# Substitutions in a minibinder against a RatA family toxin

The target is a type II toxin-antitoxin system RatA family toxin from a Gammaproteobacteria bacterium.

Target sequence: MNVVRSALLPYSASDMYRVVADIESYPQFIKFCTGADIISRDGDITVAKVHIEYSKLNIQFTTRNQNFPGRLIKMEKVDGPFIVLQGEWRFDALTDSACKVSVEMNFDFDNNVANTVLGPVFKKTIAMQLQAFQNRAEQLYAGQGSEAENA

Starting binder sequence: MSELKKEAVKKIAKLVVKELKEEGVEVTEEQEELLREVVEKYVFPEFGFDEVSDEEFSEKLQLFVKGGAAYVLLLLEDFDDIDELYEWAKSQ

Folding the sequences together gives this model.
Amino acid sequence: MNVVRSALLPYSASDMYRVVADIESYPQFIKFCTGADIISRDGDITVAKVHIEYSKLNIQFTTRNQNFPGRLIKMEKVDGPFIVLQGEWRFDALTDSACKVSVEMNFDFDNNVANTVLGPVFKKTIAMQLQAFQNRAEQLYAGQGSEAENA
Amino acid sequence: MSELKKEAVKKIAKLVVKELKEEGVEVTEEQEELLREVVEKYVFPEFGFDEVSDEEFSEKLQLFVKGGAAYVLLLLEDFDDIDELYEWAKSQ
Repeated sequence: MNVVRSALLPYSASDMYRVVADIESYPQFIKFCTGADIISRDGDITVAKVHIEYSKLNIQFTTRNQNFPGRLIKMEKVDGPFIVLQGEWRFDALTDSACKVSVEMNFDFDNNVANTVLGPVFKKTIAMQLQAFQNRAEQLYAGQGSEAENA
Repeated sequence: MSELKKEAVKKIAKLVVKELKEEGVEVTEEQEELLREVVEKYVFPEFGFDEVSDEEFSEKLQLFVKGGAAYVLLLLEDFDDIDELYEWAKSQ
């Protein structure tokens, strides 16, 4: 399964990179994300465990992210119910205060029943992430007098 | 559609209604019927549930019900209400 999305946003590439890279904040604003824990940080590499709960369904997985500040985050599965999970976030500066944010994700679950049921659910969840990050950036940067750094 | 899958349609809609009510959203009986139509006519084809054998569907019923409900809840994020989702699904 494949998801591709992009948006032109009135925030710098650096600011949008920080929003996407702040994995520990995901439960504050990504619907159905109930946990996001950093396992390790070593140079440009972040390993994180993500918990998604849809009422009575749960998906839990661990990713390794290679971070290129202000430009790119590449991710791949380390653990979880996938044959493949990989993708990237790109941040292309248009001006000092505007960028194009792009996501591409490829995944398949490790069995046919999981692909039938969880596949469409997870595909839709990934497709919603770009809007969630746009909404988060608006919360953090659109002239509000407070920051949501403590959730 | 088999009686098993018709009953699953009802269970999916009921689970969606339960989740919406827990979030403070009021759902009418008419709106629950609209959700059943969305599940039967849009979700089932989208998931390929009609192509799953009744034996396999019965063995994994809880997963199919939970997955169908999760998908409807995700769809509702793109629409203002159940009525709007229904009209969109019907046009597909």

Every structure and binding effect described here is a computational prediction rather than a measurement.

## Step 1: L74Y

According to the structural model, L74Y greatly decreases binding to the target. The binder's L74, on helix 3, sits among target residues F32, Y54, V121, K124 and M128. With tyrosine there, no reliable placement of the binder emerges. A rigid ring with a polar tip may fit poorly in this largely nonpolar space.

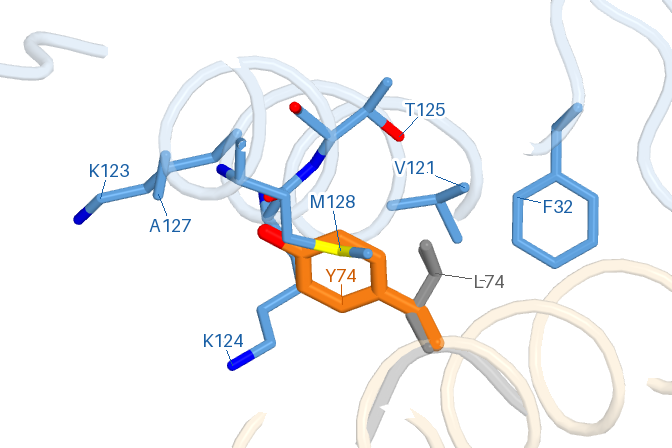
L74Y laid onto the earlier design's pose near target F32, V121, K124 and M128, with the old side chain gray, the new one orange and target residues blue. Here and below, any dashes link polar atoms that lie close in one sampled model; the text follows the consensus of the predictions, so the two can differ.

## Step 2: A70K

With A70K, predicted binding deteriorates sharply relative to the best design so far. The binder's A70, also on helix 3, lies against target Y54 and V121. The lysine variant has no dependable bound arrangement, plausibly because a long, charged side chain is hard to bury between hydrophobic neighbors.

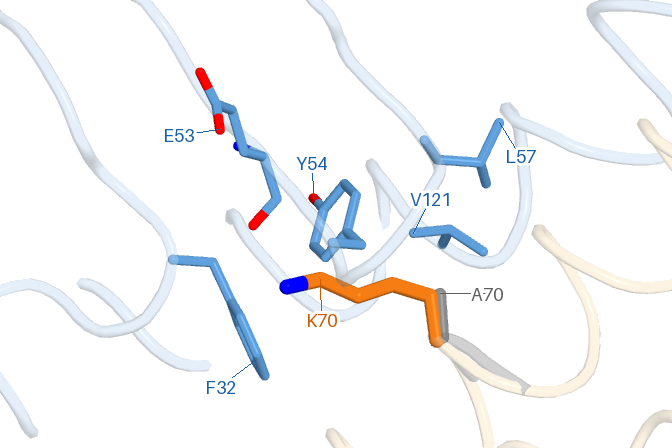
A70K laid onto the earlier design's pose, with target F32, Y54, L57 and V121.

## Step 3: L74F

The modeling suggests that L74F loosens binding considerably. Leucine's fit around target F32, V121 and M128 again gives way to an uncertain complex. Phenylalanine lacks tyrosine's hydroxyl, so the likelier problem in both variants is the size and shape of the ring.

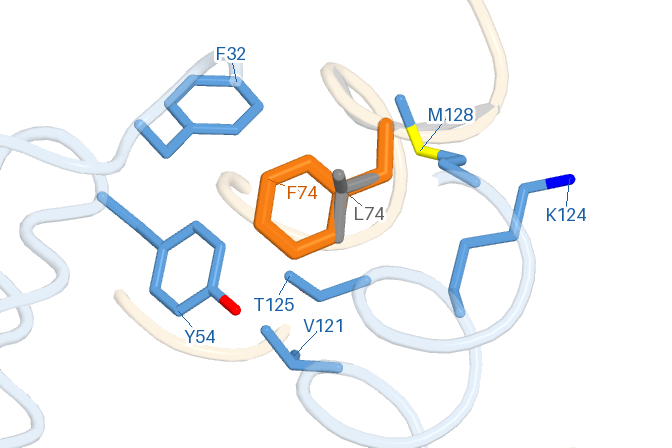
L74F superimposed on the earlier design's pose, with target F32, Y54, V121, K124 and M128.

## Step 4: F64D

If F64D is engineered into this binder, the target is expected to find it a far looser partner. The binder's F64, on helix 3, covers V117 on a target helix. Aspartate would put a charge beside that nonpolar side chain, and the variant cannot be positioned with confidence.

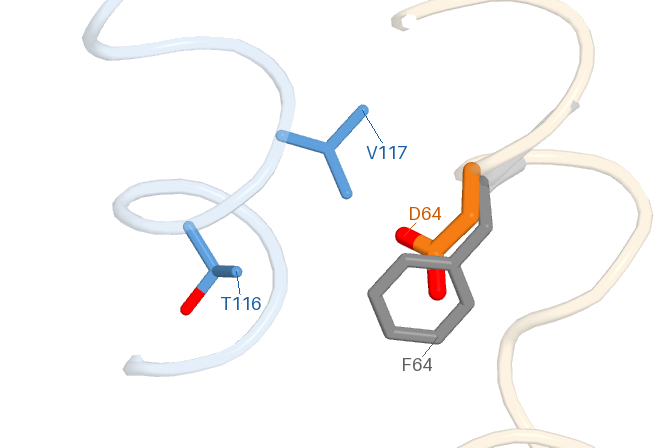
F64D laid onto the earlier design's pose beside target T116 and V117.

## Step 5: E23R

For E23R, the model predicts impaired binding. The binder's E23, on helix 1, forms a salt bridge with K31 in a target loop. Arginine would turn that attraction into repulsion, a possible reason why the variant's position on the target becomes uncertain.

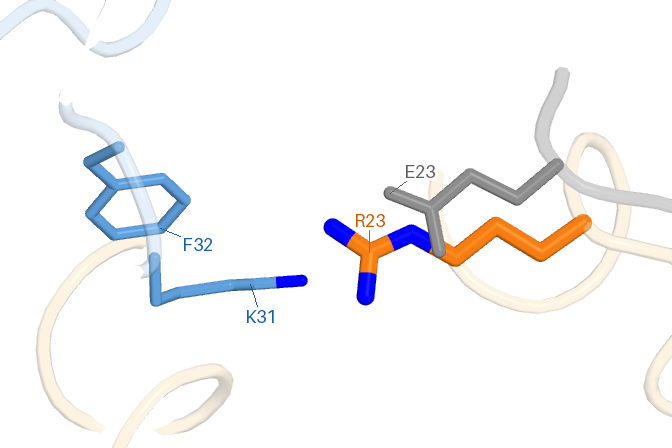
E23R with target K31 and F32.

## Step 6: Y71E

Set against the best design so far, the Y71E variant has inferior predicted binding. The binder's Y71, on helix 3, rests on target P120 and V121. Glutamate yields no trustworthy complex, probably because it cannot replace the broad ring face that covers these nonpolar residues.

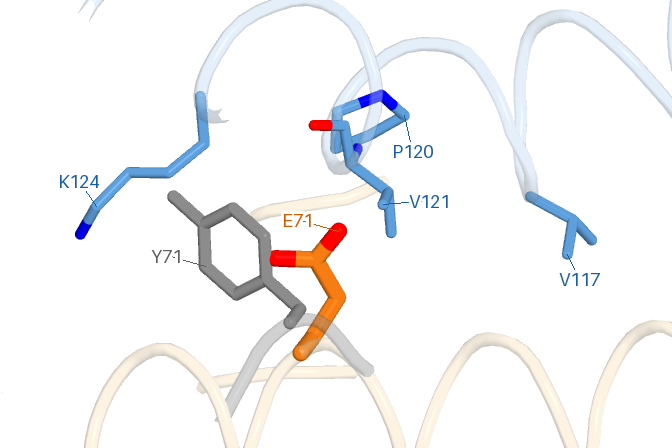
Y71E with target V117, P120, V121 and K124.

## Step 7: L63H

According to the structural model, L63H decreases binding by a wide margin. The binder's L63, on helix 3, touches target V117, whereas the histidine variant settles into no convincing pose. Histidine's ring nitrogens need hydrogen-bond partners, which this hydrophobic patch probably cannot supply.

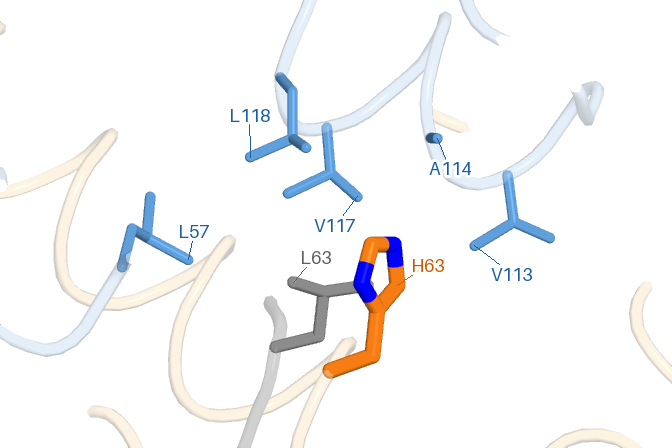
L63H with target L57, V113, A114, V117 and L118.

## Step 8: F64L

With F64L, computed binding deteriorates, though less severely than with F64D. The contact between the binder's F64 and target V117 again gives way to an unresolved complex. Since leucine is also nonpolar, the position seems to need phenylalanine's size or flat shape as well as its hydrophobicity.

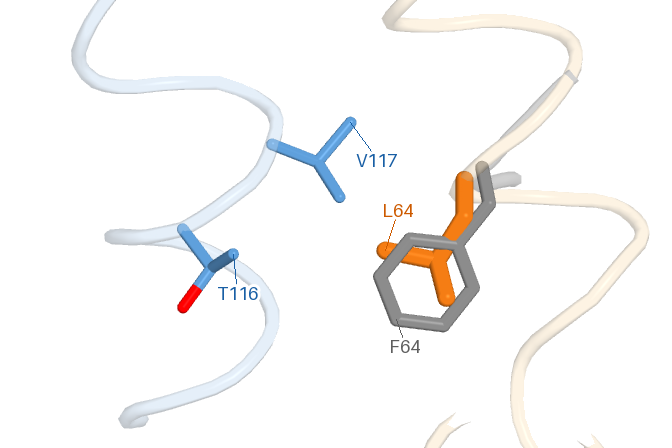
F64L beside target T116 and V117.

## Step 9: L63F

The modeled complex suggests that L63F tightens binding. Where leucine met only target V117, phenylalanine also reaches L57, V113 and L118, apparently filling spare hydrophobic space. The binder's F64 adds contact with target T116. The binder's E23 loses its salt bridge to target K31, and its K66 loses a hydrogen bond to the backbone of target K56, so neither link appears essential. L63F is carried forward.

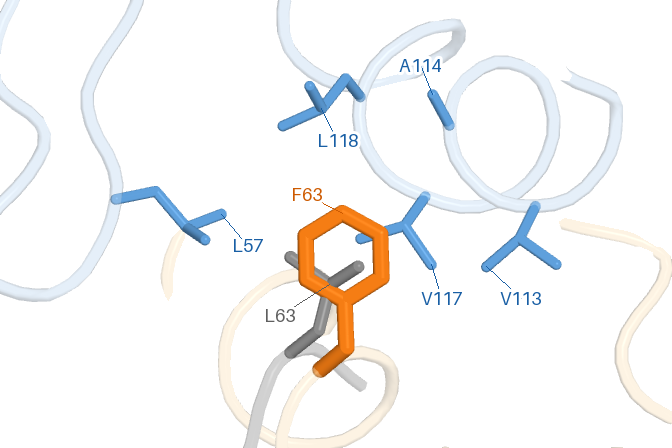
L63F with target L57, V113, A114, V117 and L118.

## Step 10: E77K

Given E77K, the binder is predicted to be a much looser partner than the best design so far, which now contains F63. The binder's E77, on helix 3, lies against target K31, F32 and M128 and forms a salt bridge with K31. Lysine leaves the complex poorly defined, likely because it brings two positive charges together.

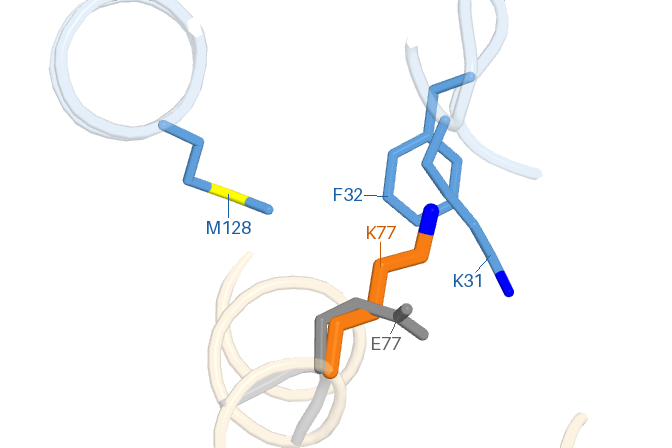
E77K laid onto the earlier design's pose, with target K31, F32 and M128.

## Step 11: E19D

For E19D, the model predicts greatly improved binding. The binder's E19, on helix 1, made a hydrogen bond to target S55 and a salt bridge to target K56. The shorter aspartate instead nestles against target Y54 and hydrogen-bonds to it.

The binder's K66 shifts from target K56 to S55, bonding to its backbone, while the binder's A69 gains contact with Y54 and its L74 loses it. The shorter side chain may let this edge of the interface seat more closely. E19D is kept.

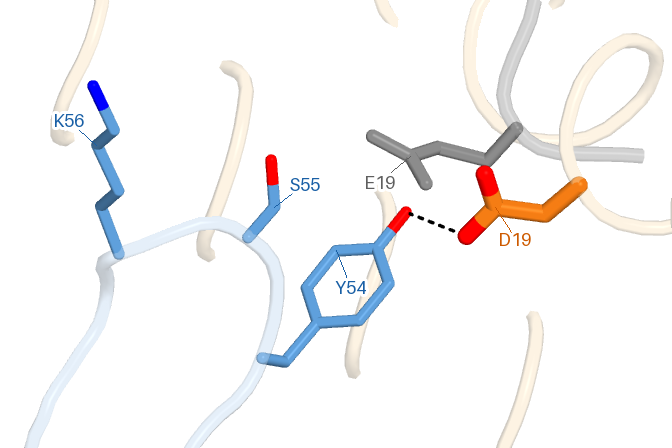
E19D with target Y54, S55 and K56.

## Step 12: L15W

Compared with the best design so far, now carrying F63 and D19, the L15W variant is inferior in predicted binding. The binder's L15, on helix 1, only grazes target Y54. Tryptophan hydrogen-bonds to target S55 and leans on K56, while the binder's D19 switches from Y54 to S55 and its K66 loses the backbone hydrogen bond. The bulky ring may disturb its neighbors, so new contacts need not mean a better design.

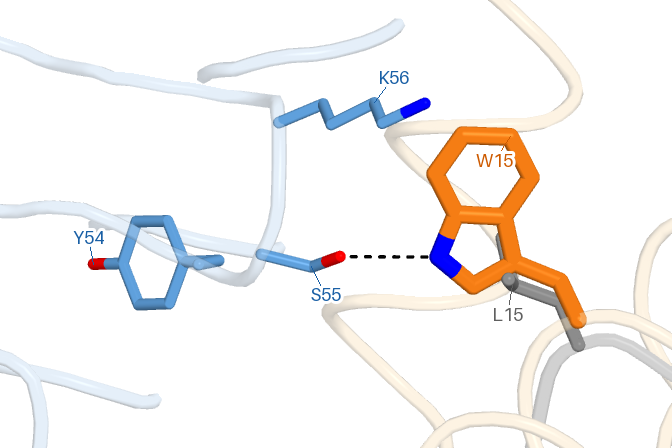
L15W with target Y54, S55 and K56.

## Step 13: F47M

According to the structural model, F47M increases binding. The binder's F47, on helix 2, touches target V117, P120 and V121. Methionine keeps V117 and P120 but gives up V121, and the binder's F64 loses target T116. These contacts do not explain the gain, although a flexible nonpolar chain might fit more comfortably than a ring. F47M joins the best design so far.

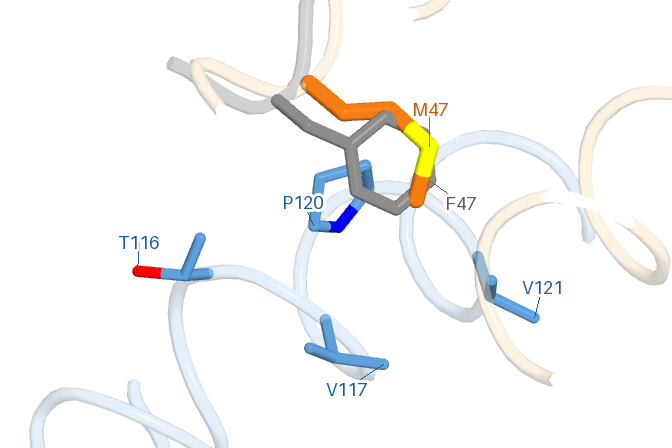
F47M with target T116, V117, P120 and V121.

## Step 14: E77Q

With E77Q, predicted binding persists essentially unchanged. Glutamine loses the salt bridge to target K31 but still lies against K31 and M128, and adds F32. The binder's D19 also moves from target Y54 to S55, so that switch need not be costly. Read alongside E77K, this suggests that avoiding a positive charge at 77 matters more than keeping a negative one. The design retains E77.

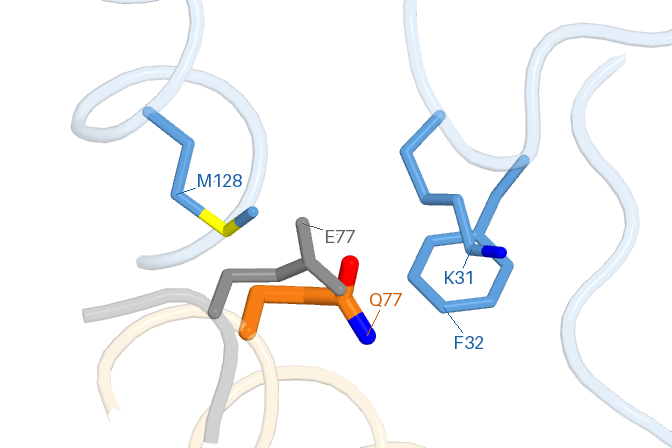
E77Q with target K31, F32 and M128.

## Step 15: A70V

The modeled complex suggests that A70V does not appreciably change binding. Valine keeps alanine's contacts with target Y54 and V121 and trades F32 for L57, while the binder's D19 again turns to target S55. The site seems to accept a slightly larger nonpolar group, unlike the long, charged lysine, without rewarding it. A70 stays.

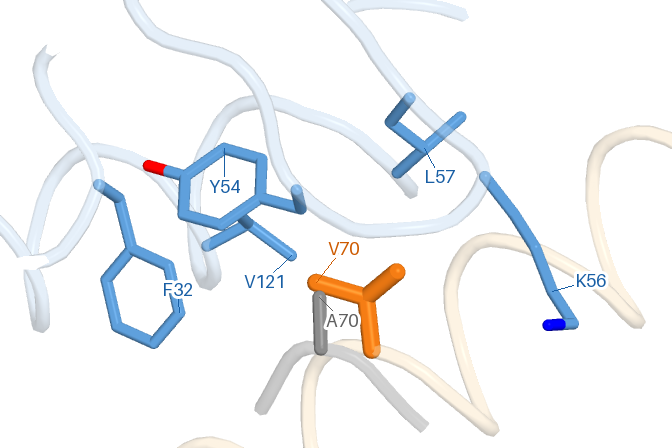
A70V with target F32, Y54, K56, L57 and V121.

## Step 16: F63V

If F63V is introduced, the target is expected to find the binder a looser partner than the best design so far. The binder's F63 spans target L57, V113, A114, V117 and L118, but valine reaches only L57 and V117. The shorter side chain presumably leaves part of this hydrophobic patch uncovered.

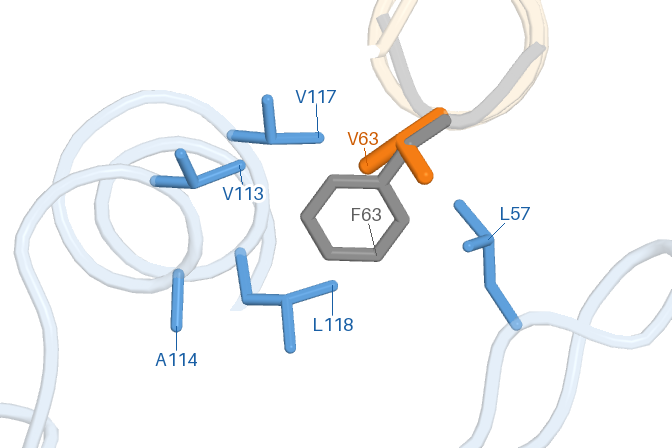
F63V with target L57, V113, A114, V117 and L118.

## Step 17: L74W

For L74W, the model predicts severely impaired binding. Tryptophan keeps leucine's contacts with target K31, F32, K124 and M128 and adds a hydrogen bond to T125. It loses V121, however, and the binder's E77 loses target M128. As with tyrosine and phenylalanine, the ring is probably too bulky to sit where leucine does.

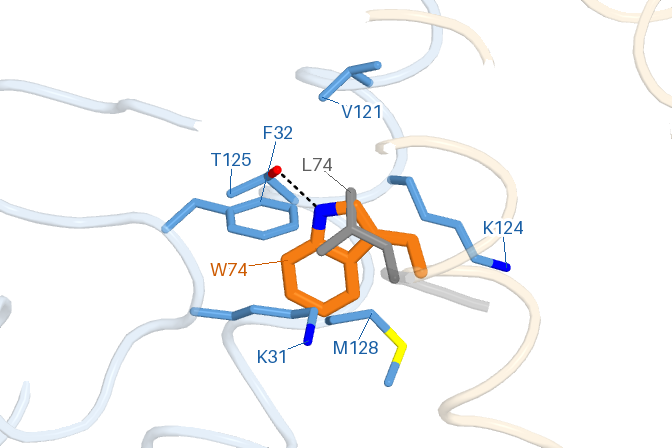
L74W with target K31, F32, V121, K124, T125 and M128.

## Step 18: F63A

Set against the best design so far, the F63A variant is far inferior in predicted binding. Alanine only brushes target V113 and V117, and loses L57, A114 and L118 altogether. The decline from phenylalanine through valine to alanine suggests that nonpolar volume matters here, while histidine's result suggests that a polar ring cannot stand in for it.

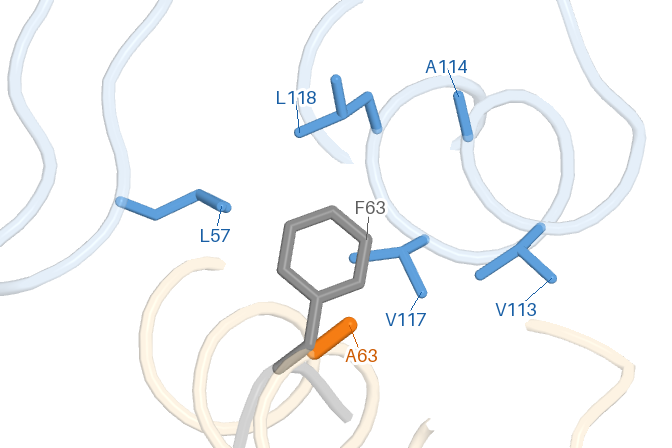
F63A with target L57, V113, A114, V117 and L118.

## The final design and what the target wants

The best design overall combines L63F, E19D and F47M. It is predicted to bind far better than the starting design, with a confidently modeled interface.

Final binder sequence: MSELKKEAVKKIAKLVVKDLKEEGVEVTEEQEELLREVVEKYVFPEMGFDEVSDEEFSEKLQFFVKGGAAYVLLLLEDFDDIDELYEWAKSQ

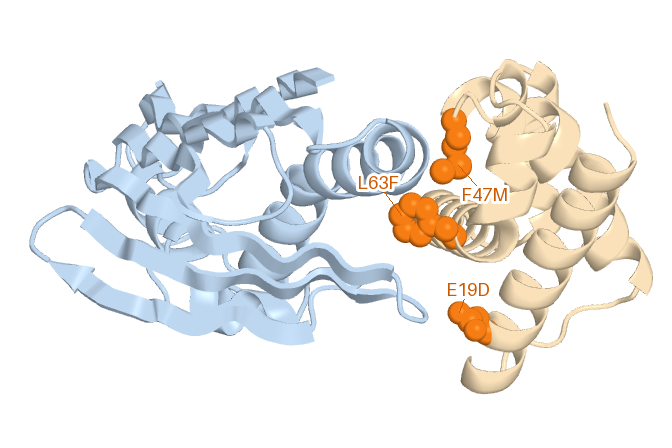
The whole final complex, with the target pale blue, the binder pale orange and side chains that differ from the start as orange spheres.

The predictions favor a hydrophobic face on binder helix 3, with each side chain sized to its site. Position 63 does best with phenylalanine, reaching target L57 and the helical stretch from V113 to L118. Position 64 prefers phenylalanine over target V117, and 71 prefers tyrosine to glutamate over P120 and V121. Position 70 suits small alanine or valine beside target Y54, and 74 suits leucine among F32, V121 and M128. On helix 2, methionine is favored over phenylalanine at 47.

Around this core, the models favor a short aspartate at binder position 19, near target Y54 and S55, and glutamate or glutamine at 77, beside target K31. The binder's F49, K66 and D78 also contribute contacts, the last a salt bridge with target K124, but their importance is untested.

In the binder, the predictions argue against aromatic rings at 74, tryptophan at 15, small or polar residues at 63, charges at 64, 70 and 71, and positive side chains at 23 or 77 near target K31.